# Shaping a nanobody against FlgB

The last residue of this target is a phenylalanine, an aromatic ring on a looped tail in an otherwise mostly helical binding site. The target is FlgB, a flagellar basal body rod protein from a Planctomycetota bacterium, and the binder is a nanobody. Nothing here was measured: all structures and binding outcomes are computed predictions.

Target sequence: MNISLTAADNITEVLSKILEFTERRRALITQNIMNVNTPGYEPKDMDVTEFADLMAQAISEHIYSQRLLLCDGKHVHFGREGSFETTSLIDERAAELLATDSREYLRYQTAKLSENLLNSHVAAGLLDRREMRDAPPRYF

Starting nanobody: QVQLQESGGGLVQAGGSLRLSCAASGNISKFLDIGWYRQAPGKEREFVAGIVILIPIYADSVKGRFTISRDNAKNTVYLQMNSLKPEDTAVYYCAARGFFSLPLYWGQGTQVTVSS

Numbering is sequential along each chain, with no antibody scheme. Initially, the binder's CDR2 residues I53, L54 and I55 and CDR3 residues F99 and F100 lie against the helices, while its framework residues Y37 and F47 meet that terminal ring, target F140. Each variant is built on the current lead, the best design so far.

## I55L

What happens to binding in the I55L variant? It likely stays put. Leucine keeps isoleucine's contacts with target I11 and R130 but loses L126. Reshaping this hydrophobic side chain seems to matter little, and the starting design remains the lead.

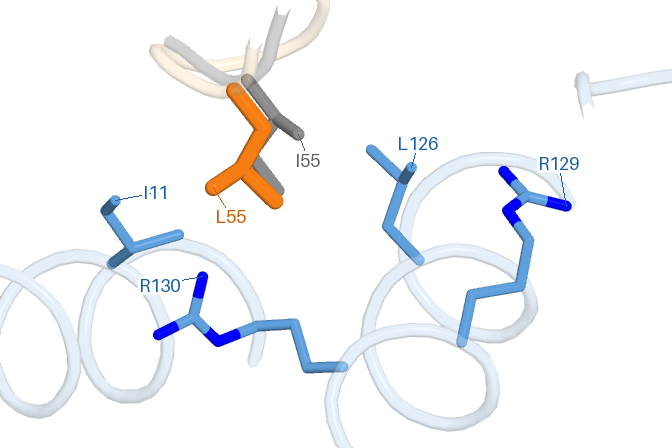
I55L near target I11, L126 and R130, with the old side chain gray, the new one orange and target residues blue. Dashes in these pictures mark polar contacts in a single prediction; some don't hold up in repeat predictions, and the text doesn't count them.

## I55Y/F100Y

Is I55Y/F100Y a gain-of-affinity pair? No, predicted affinity is about the same. Binder Y55 retains only target L126. Binder Y100 keeps target F21, V48 and N119 but trades T22 and F51 for E115, and the pose shifts. An added hydroxyl on this ring appears tolerable, but neither replacement is kept.

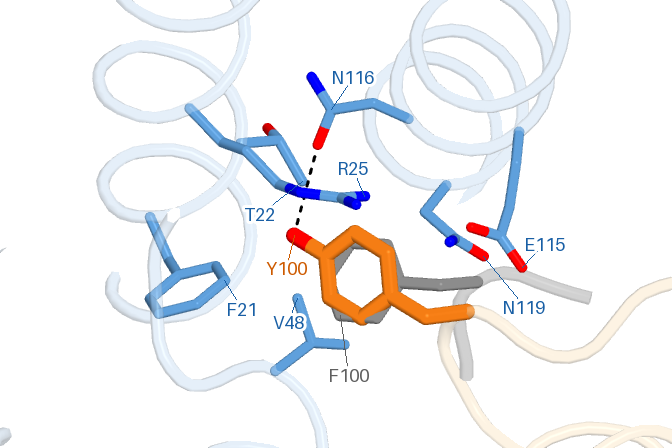
F100Y beside target F21, T22, V48, E115 and N119.

## I53M

Is the nanobody a worse binder after I53M than the current lead is? No, it is modelled to bind about as well. Flexible methionine keeps target L15, I18 and L126 and also reaches N119, V122 and A123. The wider reach brings no evident benefit, so isoleucine stays.

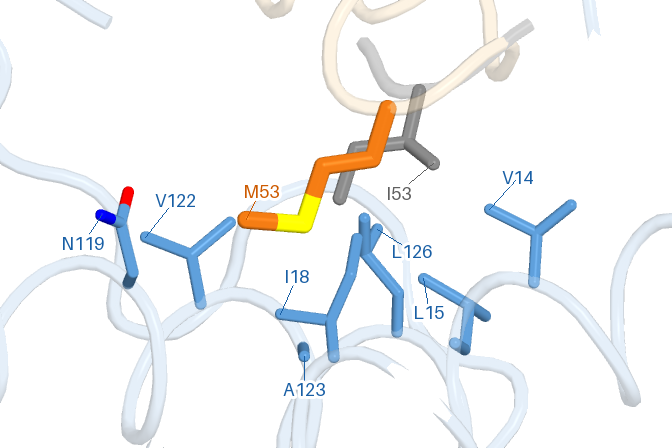
I53M among target L15, I18, V122 and L126.

## L32N/L54R/L102I

Does L32N/L54R/L102I reduce binding to the target? Yes, the prediction is weaker binding, and the set is dropped. In the lead, binder L54 rests against target I11, I59 and I63, binder L32 grazes I18 and N119, and binder L102 meets E115 and L118. The variant has no reliable pose. Charged arginine may suit that hydrophobic patch poorly, but the three effects cannot be separated.

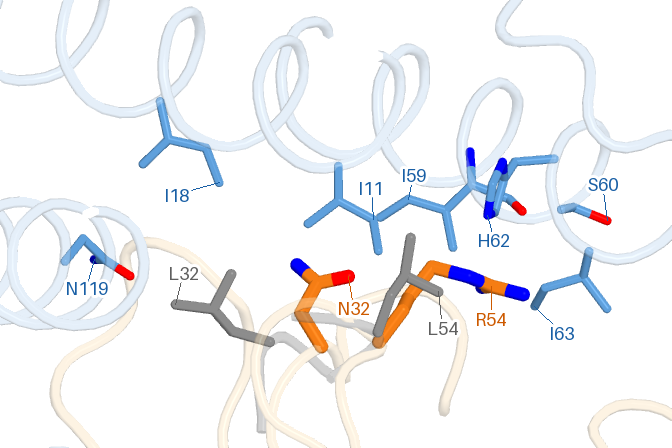
L54R and L32N overlaid on the earlier pose, near target I11, I18, I59 and I63.

## G35L/I57V/L102A

Will the target be bound less tightly after G35L/I57V/L102A? No, it is expected to be held about equally tightly. Binder position 35 still skims target F140, and binder V57 now brushes L126 and P136. Alanine at 102 gives up target E115 and L118, and several binder contacts with F140 disappear, so these may be dispensable here. The lead is unchanged.

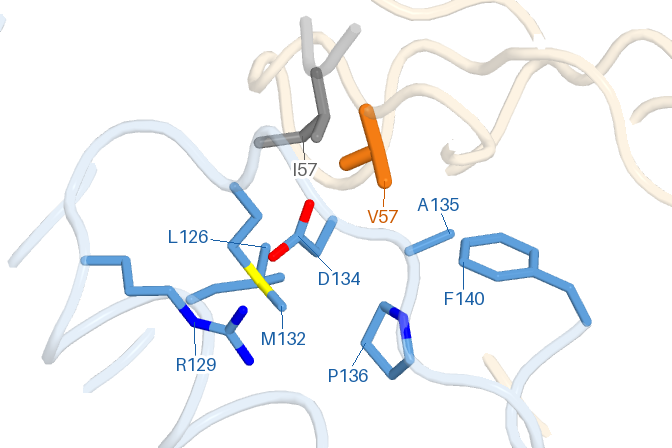
I57V near target L126, P136 and F140.

## A95N/L102Y

Judge the A95N/L102Y variant: does binding drop? No, computed binding holds steady. Binder position 95 loses its faint contact with target F140, while tyrosine at 102 leaves target E115 and L118 and only grazes A52 and D53. Position 102 again looks permissive. Neither replacement goes forward.

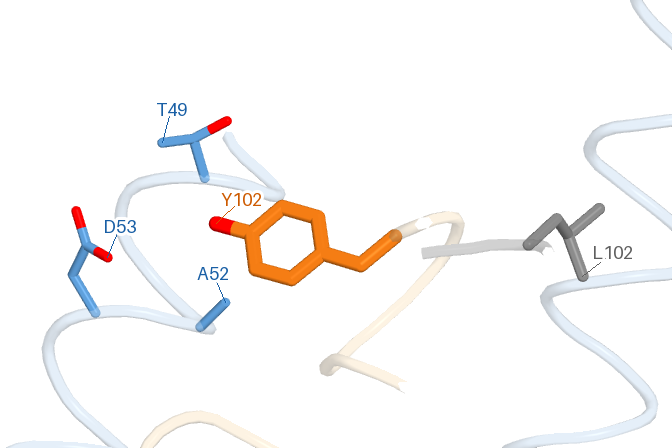
L102Y near target T49, A52 and D53, with the old binder overlaid on the new pose.

## F99S

What happens to binding with F99S? It is predicted to go down. The binder's phenylalanine sits against target I18, A52 and M55, whereas the serine variant cannot be placed with confidence. A small polar group probably leaves this hydrophobic surface uncovered, and the ring is retained.

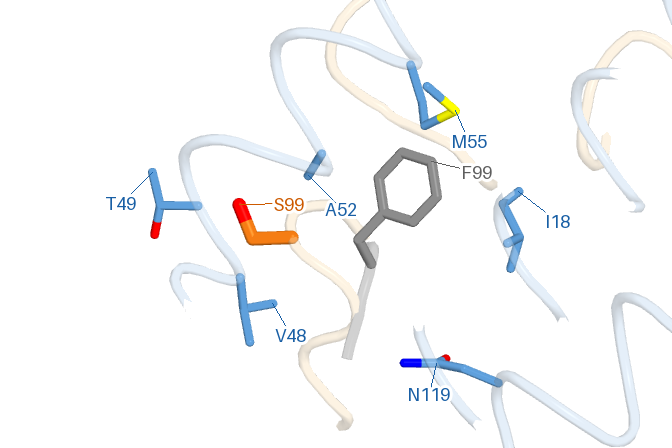
F99S beside target I18, A52 and M55.

## K30R/P56T

Does K30R/P56T bring a gain in affinity? Yes, predicted affinity improves greatly, making this the current lead. In CDR1, arginine preserves lysine's salt bridge to target D53 and also leans on A56. Binder position 56 has no steady contact before or after.

The pose shifts: binder S29 now meets target I59 and hydrogen-bonds to S60, and binder L32 reaches target V122, though a few contacts elsewhere lapse. Arginine's broad charged tip could favor this seating, as could freeing the CDR2 backbone from proline. Neither is tested alone.

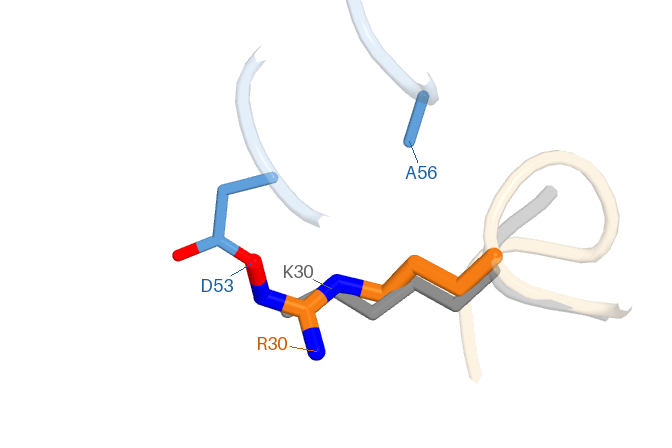
K30R beside target D53 and A56.

## I55L/I57T/F99N

Is the I55L/I57T/F99N variant a worse binder than the current lead? Yes, it is modelled to bind far worse and is discarded. In the lead, binder I55 touches target I11 and L126, binder I57 has no steady partner, and binder F99 touches I18. No dependable pose emerges afterward. Since I55L was neutral earlier and F99S harmful, polar asparagine at 99 is the main suspect.

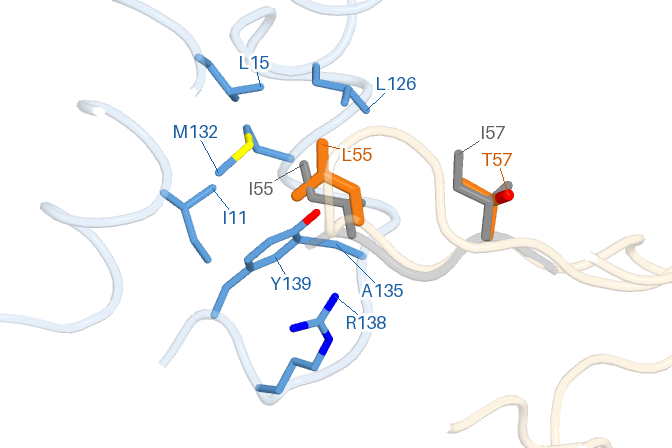
I55L and I57T overlaid on the earlier pose, near target I11, L126 and Y139.

## N27S/F99R

Does N27S/F99R reduce binding? Yes, predicted binding falls sharply, so the lead stands. Binder N27 only skims target A56 and S60, while binder F99 lies against I18. The variant's placement is uncertain, but putting a charge at hydrophobic position 99 seems the likelier cause.

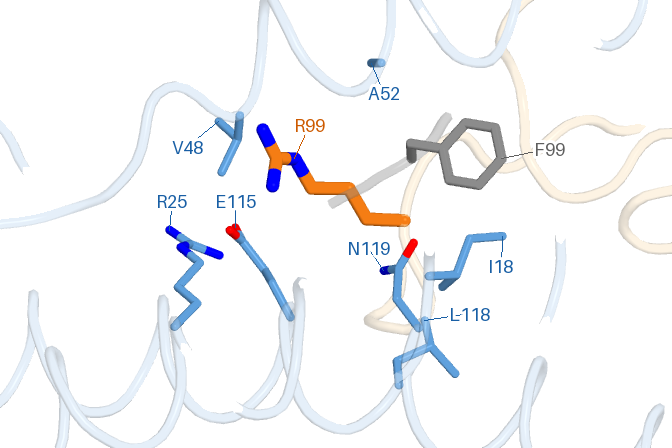
F99R overlaid on the earlier pose, near target I18, V48 and A52.

## L32G

Will the target be bound less tightly after L32G? Yes, the expected grip is much looser. Leucine contacts target N119 and V122, and glycine holds neither. The pose shifts, and binder S29 loses target A56, I59 and its hydrogen bond to S60. Leucine, which stays, may brace CDR1 in a way that flexible glycine cannot.

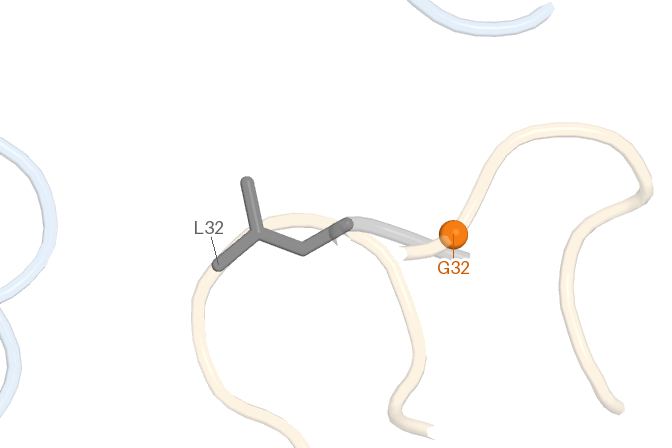
L32G with the old binder overlaid on the new pose and no target residue close enough to draw.

## F100R

Judge the F100R variant: does binding drop? Yes, computed binding drops steeply. The binder's ring nestles among target F21, T22, V48, F51, N116 and N119, and its backbone hydrogen-bonds to N119. Arginine yields no trustworthy pose and is rejected. Given the earlier tolerance of tyrosine, this pocket appears to prefer an uncharged aromatic.

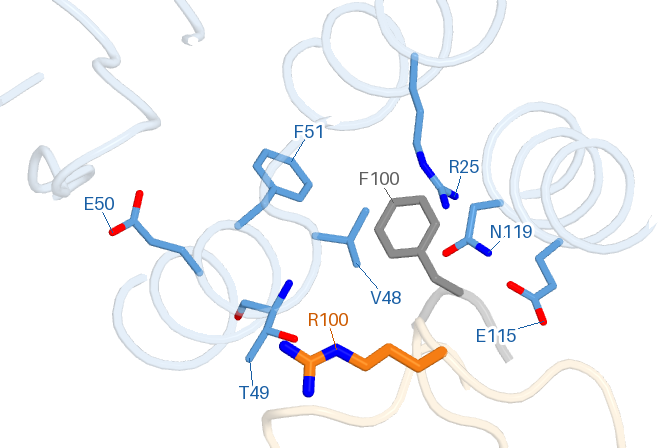
F100R overlaid on the earlier pose, near target R25, V48, F51 and N119.

## D33G

What happens to binding in the D33G variant? It is predicted to go up, and this becomes the current lead. Aspartate has no steady target contact in the preceding lead. Glycine lightly touches target F140, and binder V52 now settles against that ring too. Removing a negative charge may make room for the hydrophobic end of the target's tail.

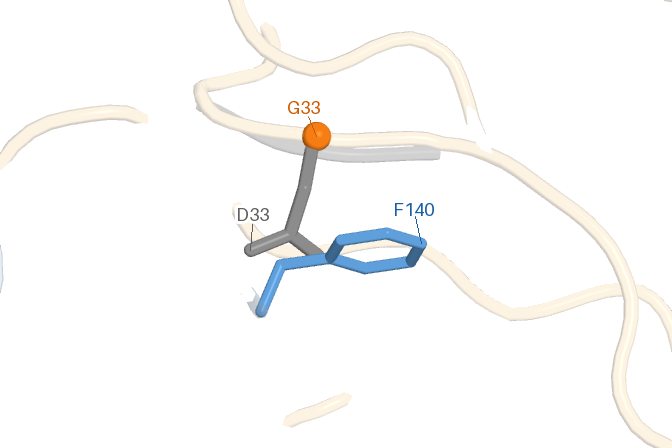
D33G beside target F140.

## N27Y/R30Y/I55Q

Is N27Y/R30Y/I55Q a gain-of-affinity combination? No, it reduces predicted affinity and is set aside. Binder Y27 loses the light contacts with target A56 and S60. Binder Y30 keeps target A56 but loses A52 and the D53 salt bridge, while binder Q55 keeps target L126 and loses I11. The missing charge pair is a plausible cause, though it is not isolated.

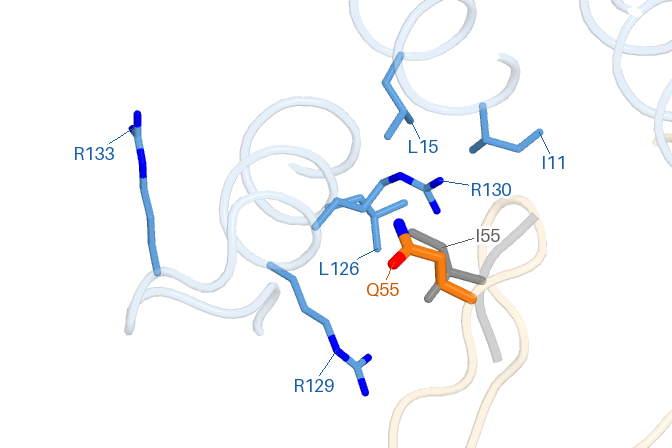
I55Q near target I11, L126 and R130.

## I55T/F99W/S101Y

Is the nanobody a worse binder after I55T/F99W/S101Y than the current lead is? No, it is modelled to bind better, and all three replacements are kept. Where binder F99 touches target I18 and I59, tryptophan adds A52 and M55. Binder T55 keeps target L126 but loses I11. Binder Y101 grazes only target E115, where serine also brushes L118 and N119. The larger ring at 99 may fill the hydrophobic patch more fully, but the gain belongs to the trio.

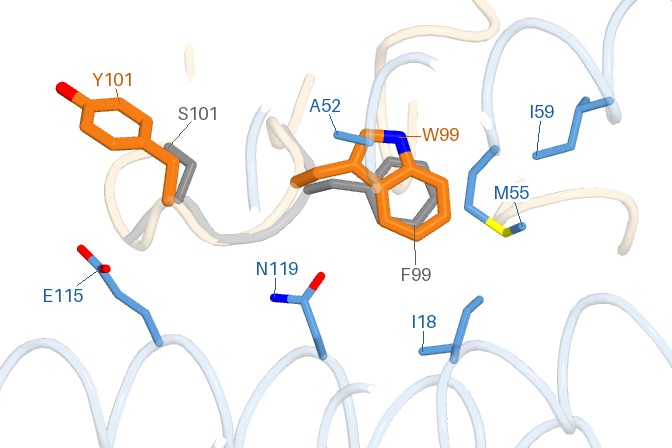
F99W and S101Y near target I18, A52, M55, I59 and E115.

## What FlgB wants from a binder

The best design overall carries K30R/D33G/I55T/P56T/F99W/S101Y. It is predicted to bind far better than the start, with a confidently modelled interface.

Final nanobody: QVQLQESGGGLVQAGGSLRLSCAASGNISRFLGIGWYRQAPGKEREFVAGIVILTTIYADSVKGRFTISRDNAKNTVYLQMNSLKPEDTAVYYCAARGWFYLPLYWGQGTQVTVSS

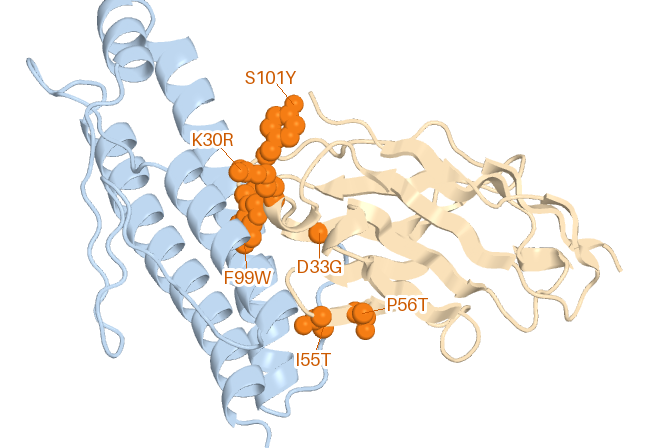
The final complex, with the target pale blue, the binder pale orange and side chains that differ from the start as orange spheres.

The predictions favor two aromatic anchors in CDR3: tryptophan at 99 against target I18, A52, M55 and I59, and phenylalanine at 100 against target F21, V48 and F51. In CDR1, they favor leucine at 32 beside target V122, and arginine at 30 paired with target D53, tested together with binder T56. Glycine at 33 appears to suit target F140, which binder Y37, F47, V52, R97 and L104 surround. A hydrophobic residue at binder position 54 is probably worth keeping, while positions 55 and 102 look forgiving.

The same predictions argue against small polar or charged residues at 99, arginine at 100, glycine at 32 and, more tentatively, giving up the positive charge at 30.